A binder for this site on a Caudoviricetes tail length tape-measure protein had to cover aromatic side chains interspersed with carboxylates. Burying the rings is favourable, but stripping water from the neighbouring acids is costly unless positive charges or hydrogen-bond donors take its place. All structures and binding effects described here were predicted by computation, not measured.

The target sequence was: MTEYKDLKMKYTENDIKEGTKLRCTKTIPEWWQLGKVYTVSLNDGILQITDDNGDGAYTDFMLDCLNGNYTTLSFEIVEE

The starting nanobody was: QVQLQESGGGLVEAGGSLRLSCLGSGLTSSYGKMGWFRQAPGKEREFVASIMLSTGRPNYADSVKGRFTISRDNAKNTVYLQMSSLKPEDTAVYYCAGLDSNMDLVWGQGTQVTVSS

Here is the predicted structure of the unmutated complex.
Amino acid sequence: MTEYKDLKMKYTENDIKEGTKLRCTKTIPEWWQLGKVYTVSLNDGILQITDDNGDGAYTDFMLDCLNGNYTTLSFEIVEE
Amino acid sequence: QVQLQESGGGLVEAGGSLRLSCLGSGLTSSYGKMGWFRQAPGKEREFVASIMLSTGRPNYADSVKGRFTISRDNAKNTVYLQMSSLKPEDTAVYYCAGLDSNMDLVWGQGTQVTVSS
């Protein structure tokens, strides 16, 4: 098992911008829906995605979800 | 490590009020939520209320809107559920829940609320 797979899969702040689309691939259903696409918005200079209850989650949260750092919550960037 | 301890459950007459408390430690996420779920006998556990710890913004299940109020005191690491206008159908074990650093829900032991008619 090589280190390059982990490094290649690691997203950084440069991978997230206003309009980036994140599909939820693993979730706690109360606040995020499996398969739903959330669009990154820019509010007062701060990037966020907004959960189903209207609460903001920021770049550190998004990177942890994308990089597989959470056990119950993950996302993927999607292109359409 | 997240630890949650509920208190304040009991027996109350319909129309009465009860305040539940949840002392939580180890909750350190920037996306920090705590809340309450309940489980009546023979039913699945259901969402009651949650609060975003950073903002104090609440969210409620439709069945409790206008009757229950969730709040937090971050200095005391405590979340409260003020229950008013209680009905027999509110009878359940109430569980405090919180998100840990892995986005796993951590559950308290539960506290019984019984509403008599």

Residues were numbered sequentially along each chain, not by an antibody scheme. The binder's CDR1 loop faced a mix of acids and aromatics, CDR2 lay along target Asn53 to Asp55, and CDR3 reached target Tyr70 to Leu73. Each trial modified, and was compared with, the best design so far, called the parent.

Trial 1 changed binder lysine 33 to tyrosine and serine 50 to phenylalanine. Both original residues rested against target Trp31, and the lysine formed salt bridges with target Asp51 and Asp55. The pair was predicted to weaken binding greatly, and no reliable complex emerged. Lost charge pairing or crowding by the new rings could have been responsible.

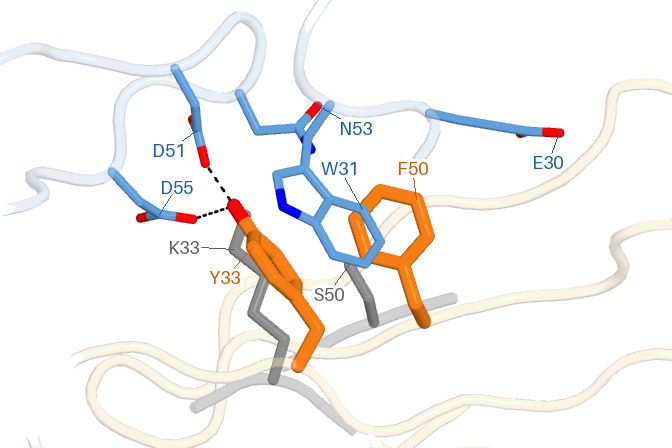
Binder lysine 33 to tyrosine and serine 50 to phenylalanine, with old side chains gray, new ones orange, and target residues including Trp31, Asp51 and Asp55 blue. These views use one predicted model apiece and draw its polar contacts as dashes; the text follows the consensus of the predictions, so the two can differ.

In trial 2, binder tyrosine 31 was changed to histidine. This CDR1 tyrosine hydrogen-bonded to target Trp32 and Asp51 and lay against Ala57 and Phe61. The variant scored far below the parent and could not be placed with confidence. The shorter, more polar ring probably could not span the same partners.

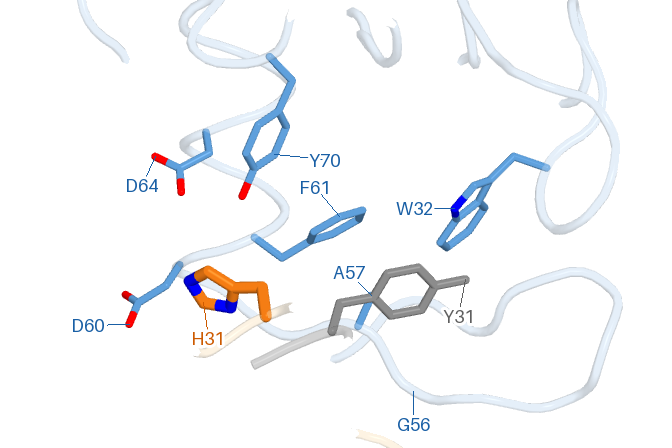
Binder tyrosine 31 to histidine, near target Trp32, Ala57 and Phe61.

Trial 3 combined serine 30 to lysine in CDR1 with asparagine 102 to tyrosine in CDR3. The serine hydrogen-bonded to target Asp60, and the asparagine's backbone to that of target Thr71. Together the substitutions were predicted to boost binding, and both entered the parent. Lys30 lay against target Asp60 and formed a salt bridge with Asp64, while Tyr102 kept the backbone pairing and added packing and hydrogen bonding to target Thr71. Either the added charge complementarity or the closer CDR3 contact may have helped.

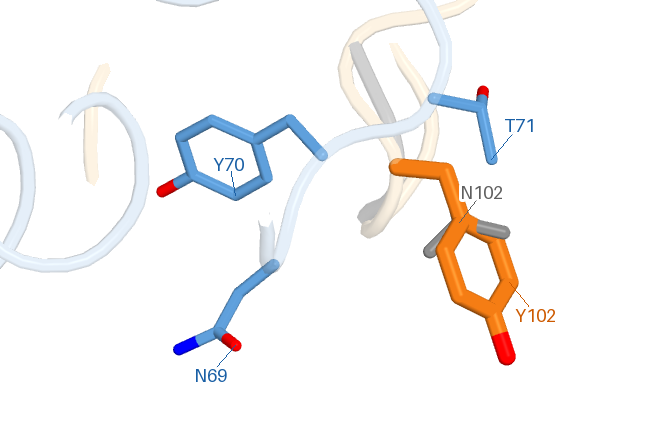
Binder asparagine 102 to tyrosine, beside target Asn69, Tyr70 and Thr71.

Trial 4 converted CDR3 aspartate 104 to tyrosine, replacing a residue that hydrogen-bonded to target Thr71 and touched Thr72. This was predicted to be strongly deleterious. The tyrosine still met Thr72 but lost the hydrogen bond, suggesting that a large ring fitted poorly beside these threonines.

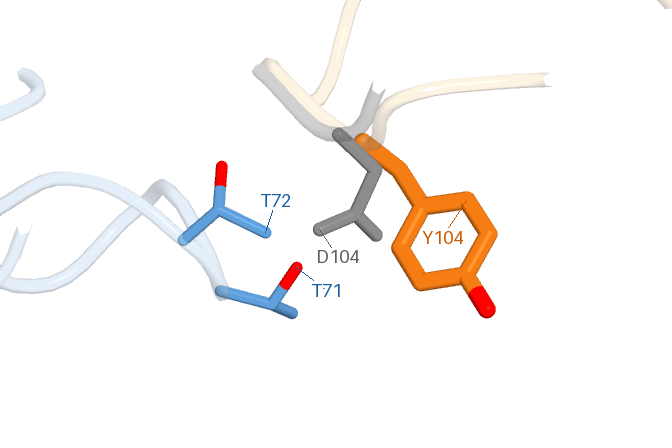
Binder aspartate 104 to tyrosine, beside target Thr71 and Thr72.

In trial 5, the binder substitutions were threonine 28 to asparagine, at a CDR1 position without persistent target contact, and aspartate 104 to asparagine, beside target Thr71 and Thr72. The variant ranked better and became the parent. Asn28 grazed target Tyr70 and Asn104 settled against target Thr71; binder Lys30 also gained contact with target Phe61, while binder Tyr31 lost target Ala57. Removing a negative charge near an acidic target without adding bulk was a plausible benefit, although neither substitution was tested alone.

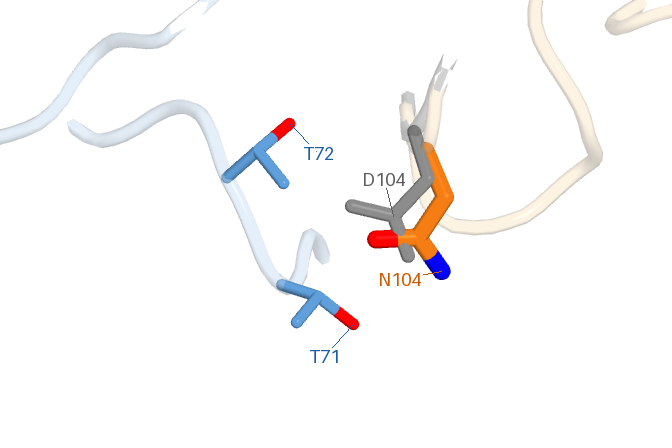
Binder aspartate 104 to asparagine, beside target Thr71 and Thr72.

Trial 6 changed methionine 52 to tyrosine in CDR2, where the methionine leaned on target Asp55. Binding was predicted to diminish sharply, and the model gave no dependable pose. A rigid ring may not have fitted the space occupied by the flexible methionine.

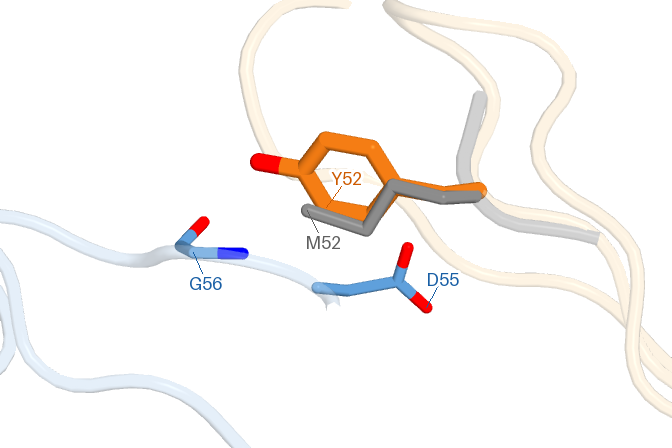
Binder methionine 52 to tyrosine, overlaid on the parent's pose near target Asp55 and Gly56.

Trial 7 paired arginine 57 to glycine in CDR2 with leucine 99 to histidine in CDR3. The arginine covered target Gly54 and formed a salt bridge with Asp55, and the leucine touched target Trp31. The result ranked far worse than the parent. His99 still met the tryptophan, whereas Gly57 hardly reached the aspartate, making the lost salt bridge a likely but unisolated cause.

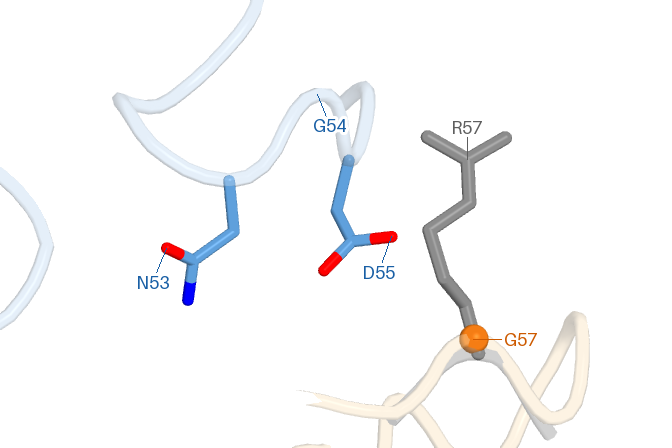
Binder arginine 57 to glycine, near target Asn53, Gly54 and Asp55.

Trial 8 took CDR2 asparagine 59 to leucine, at a position resting against target Asn53. The substitution was predicted to be neutral and was not retained. Leucine made the same contact, so a polar group appeared unnecessary there.

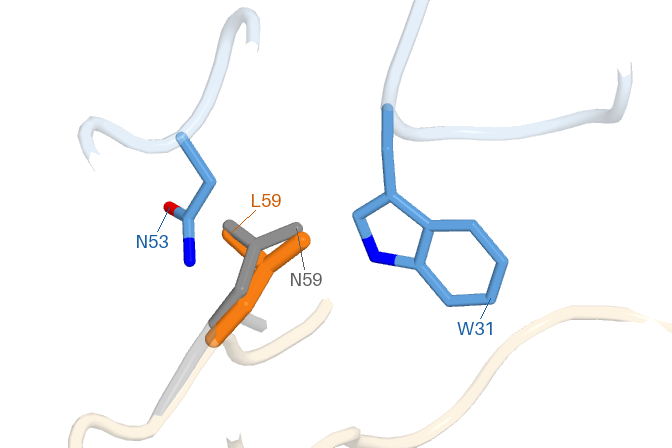
Binder asparagine 59 to leucine, near target Trp31 and Asn53.

In trial 9, binder lysine 33 was changed to arginine and proline 58 to leucine. The lysine bridged target Asp51 and Asp55 beside Trp31, while the CDR2 proline only brushed target Asn53. The variant scored far below the parent, with no trustworthy binding mode. Because the charge was preserved, the broader arginine head may have fitted badly, or losing the proline may have disturbed CDR2.

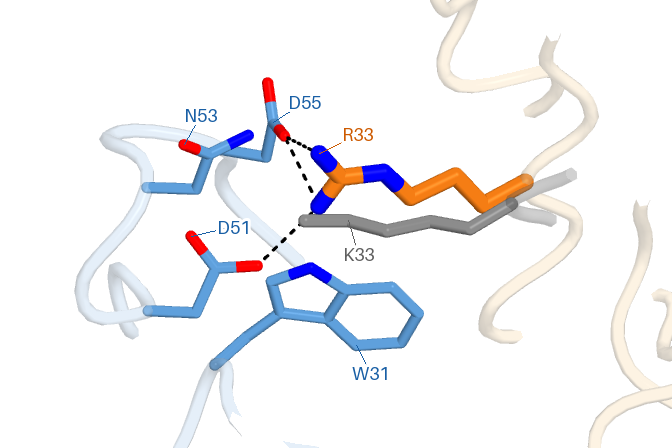
Binder lysine 33 to arginine, among target Trp31, Asp51, Asn53 and Asp55.

Trial 10 changed binder arginine 57 to glutamate, at the salt bridge with target Asp55. It was predicted to weaken binding severely. No confident placement was found, consistent with repulsion between the new carboxylate and that aspartate.

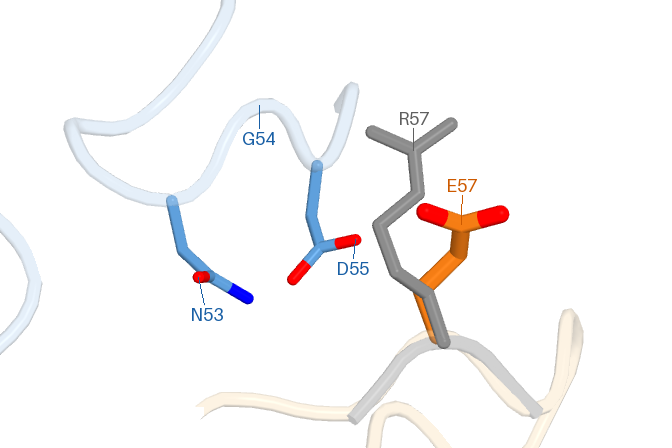
Binder arginine 57 to glutamate, overlaid on the parent's pose near target Asn53, Gly54 and Asp55.

Trial 11 converted binder tyrosine 31 to phenylalanine. In this parent, the tyrosine sat among target Trp31, Trp32 and Phe61 and hydrogen-bonded to Trp32 and Asp51. The variant ranked far worse, and its pose was uncertain. Since only the hydroxyl had been removed, its hydrogen bonds appeared central to the modelled interface.

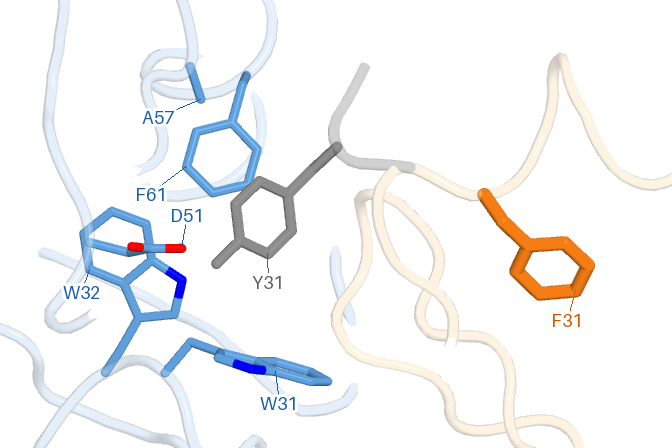
Binder tyrosine 31 to phenylalanine, overlaid on the parent's pose among target Trp31, Trp32, Asp51 and Phe61.

In trial 12, binder arginine 57, which contacted target Gly54 and Asp55, was changed to tyrosine. This was predicted to be highly deleterious. The ring only skimmed target Asn53 and Asp55. Alongside the glycine and glutamate variants, this suggested a need for a long, positively charged side chain rather than mere bulk.

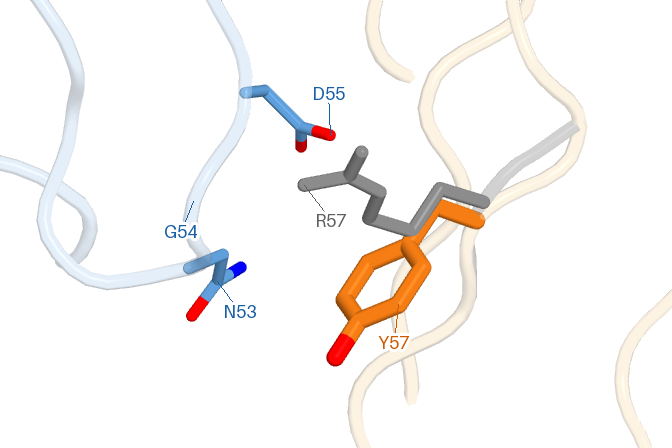
Binder arginine 57 to tyrosine, near target Asn53, Gly54 and Asp55.

Trial 13 changed binder tyrosine 31 to glutamate and threonine 55 to aspartate. The tyrosine was bonded to target Trp32 and Asp51, and the CDR2 threonine lay just within reach of target Asp55. Predicted binding diminished greatly, leaving no well-defined complex. Both substitutions brought negative charge toward target acids, and one also removed an aromatic ring, so either could have contributed.

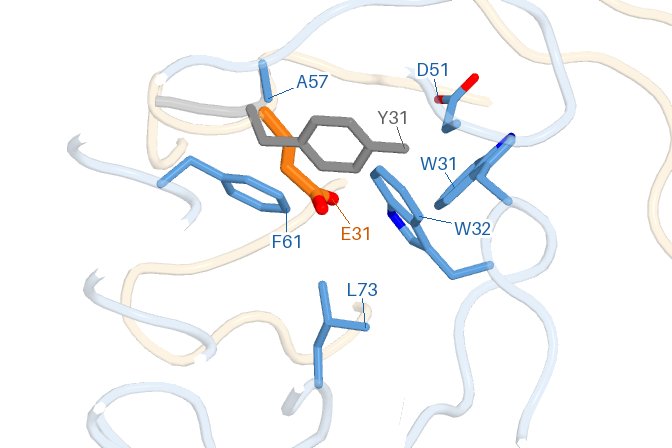
Binder tyrosine 31 to glutamate, overlaid on the parent's pose among target Trp31, Trp32, Asp51 and Phe61.

Trial 14 combined binder tyrosine 31 to lysine with leucine 99 to valine, replacing residues that both touched target Trp31. The design scored far below the parent and had no reliable pose. Positive charge apparently did not compensate for the tyrosine's ring and hydroxyl, although the shorter valine may have shared responsibility.

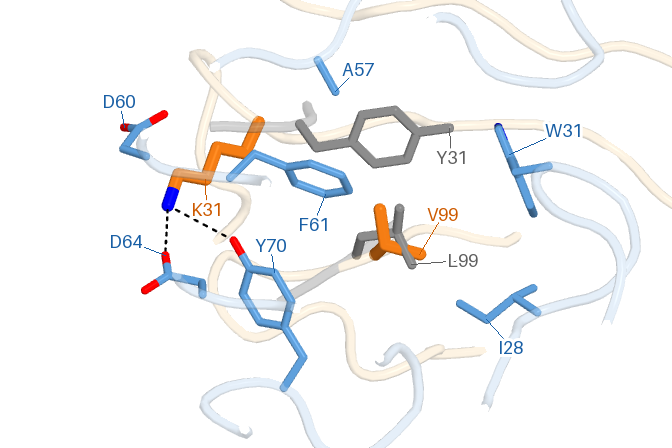
Binder tyrosine 31 to lysine and leucine 99 to valine, near target Ile28, Trp31, Asp60 and Phe61.

In trial 15, CDR3 leucine 105 was changed to tyrosine. The leucine had touched target Ile28 and Trp31 in the starting design but made no lasting contact in the parent. The substitution was predicted to strengthen binding and was carried forward. Tyr105 lay against target Ile28 and Pro29 and hydrogen-bonded to the Glu30 backbone. Its reach and polar tip apparently outweighed losses elsewhere: the binder Ser50 hydrogen bond and Leu99 packing with target Trp31, and the binder Met103 contact with target Leu73.

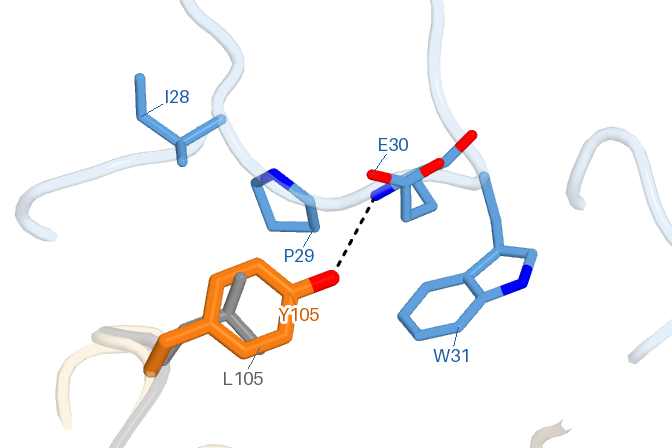
Binder leucine 105 to tyrosine, beside target Ile28, Pro29, Glu30 and Trp31.

Trial 16 changed binder tyrosine 102 to leucine, where the main chain hydrogen-bonded to that of target Thr71. The variant ranked level with the parent, which was kept. The bond persisted, as expected of an interaction that did not involve the side chain.

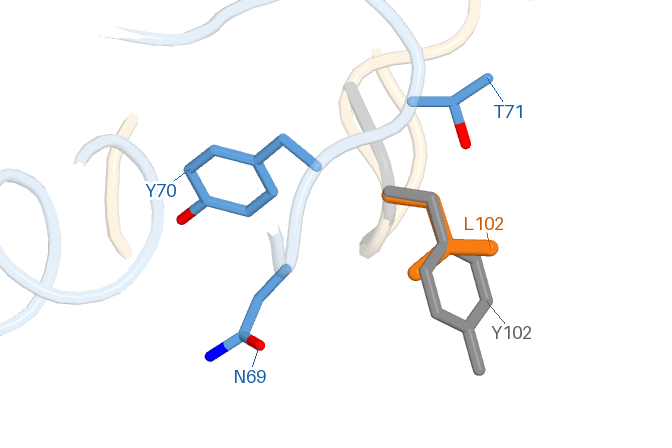
Binder tyrosine 102 to leucine, beside target Asn69, Tyr70 and Thr71.

Trial 17 joined binder tyrosine 102 to leucine, again opposite target Thr71, with serine 29 to proline, at a CDR1 position lacking stable target contact. The combination was predicted to be strongly deleterious. Pro29 remained unengaged, the Leu102 backbone bonded to target Thr72 instead, and binder Tyr31 and Tyr105 gained contacts with target Ala57 and Trp31, respectively. These shifts did not readily explain the decline. Since the leucine alone was neutral, the proline was implicated, perhaps through constraining the CDR1 backbone.

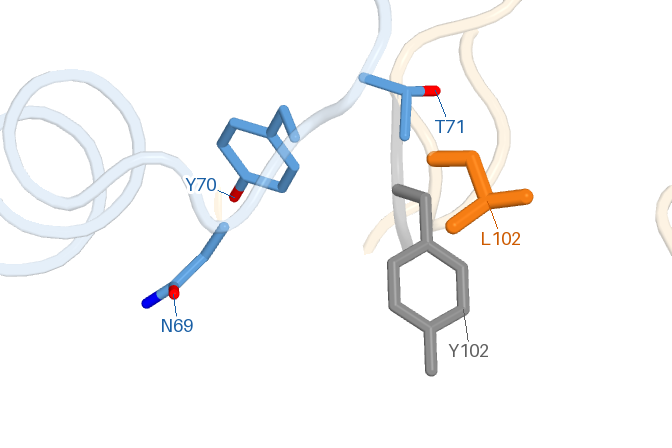
Binder tyrosine 102 to leucine in trial 17, beside target Asn69, Tyr70 and Thr71.

In trial 18, binder tyrosine 102 to leucine accompanied serine 54 to threonine in CDR2. The tyrosine paired with the target Thr71 backbone, while the serine had no consistent partner. The variant scored about the same as the parent and was not adopted. The backbone bond held and Thr54 stayed free of steady contact, suggesting room for its extra methyl group.

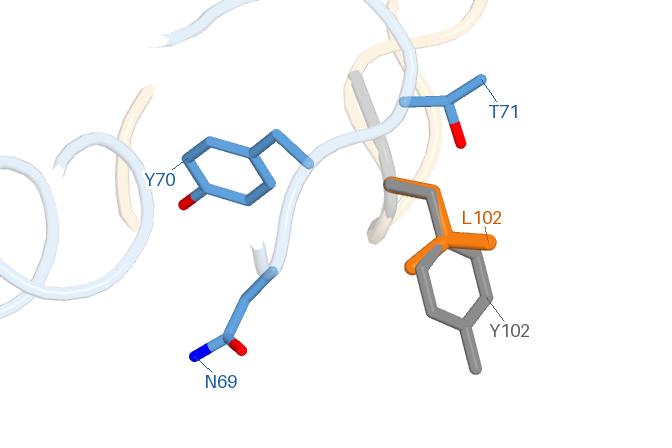
Binder tyrosine 102 to leucine in trial 18, beside target Asn69, Tyr70 and Thr71.

Trial 19 changed binder lysine 30 to leucine and lysine 33 to tyrosine. The former touched target Asp60 and Phe61 and paired with Asp64; the latter touched target Trp31 and paired with Asp51 and Asp55. The variant ranked far worse and yielded no credible complex. Losing the CDR1 salt bridges was the probable reason, though the individual effects were not separated.

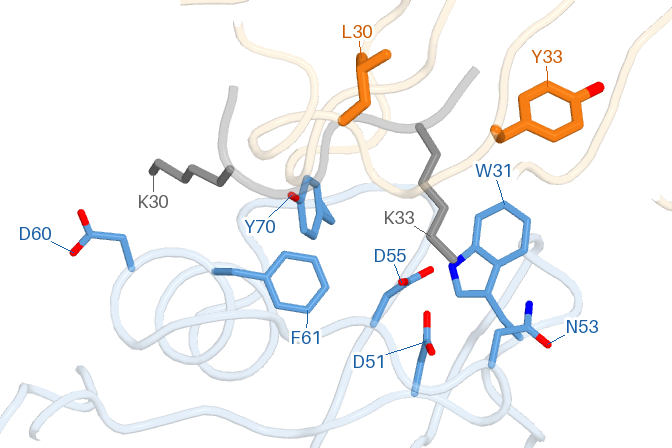
Binder lysine 33 to tyrosine and lysine 30 to leucine, near target Trp31, Asp51, Asp55, Asp60 and Phe61.

The best design overall came from trial 15. It carried threonine 28 to asparagine, serine 30 to lysine, asparagine 102 to tyrosine, aspartate 104 to asparagine and leucine 105 to tyrosine. It ranked far better than the starting nanobody, and its interface was predicted with confidence.

Its sequence was: QVQLQESGGGLVEAGGSLRLSCLGSGLNSKYGKMGWFRQAPGKEREFVASIMLSTGRPNYADSVKGRFTISRDNAKNTVYLQMSSLKPEDTAVYYCAGLDSYMNYVWGQGTQVTVSS

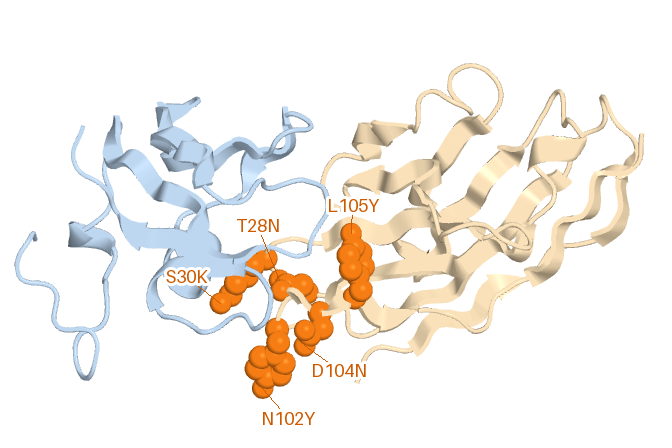
The final complex, with the target pale blue, the binder pale orange, and side chains differing from the start shown as orange spheres.

Taken together, the predictions favoured a binder that met the target's acids with well-placed donors and positive charges. The clearest preferences were for binder Tyr31, whose ring lay among target aromatics while it hydrogen-bonded to Trp32 and Asp51, and for binder Arg57 opposite target Asp55. Binder Lys33, between target Asp51 and Asp55, also appeared important, although it was only ever replaced alongside another residue. Flexible methionine was preferred to tyrosine at binder position 52.

Around this core, the predictions favoured tyrosine at binder position 105, reaching target Ile28 to Glu30. Lysine at binder position 30 and a compact, uncharged asparagine at 104 were supported only as members of pairs. Binder CDR3 also held target Thr71 and Thr72 through its backbone and laid Met103 against target Phe61 and Tyr70, while binder positions 59 and 102 accepted leucine without gain. The predictions argued against new carboxylates facing the target's aspartates, bulky rings at binder positions 52 and 104, proline at 29, and even a conservative replacement of Tyr31.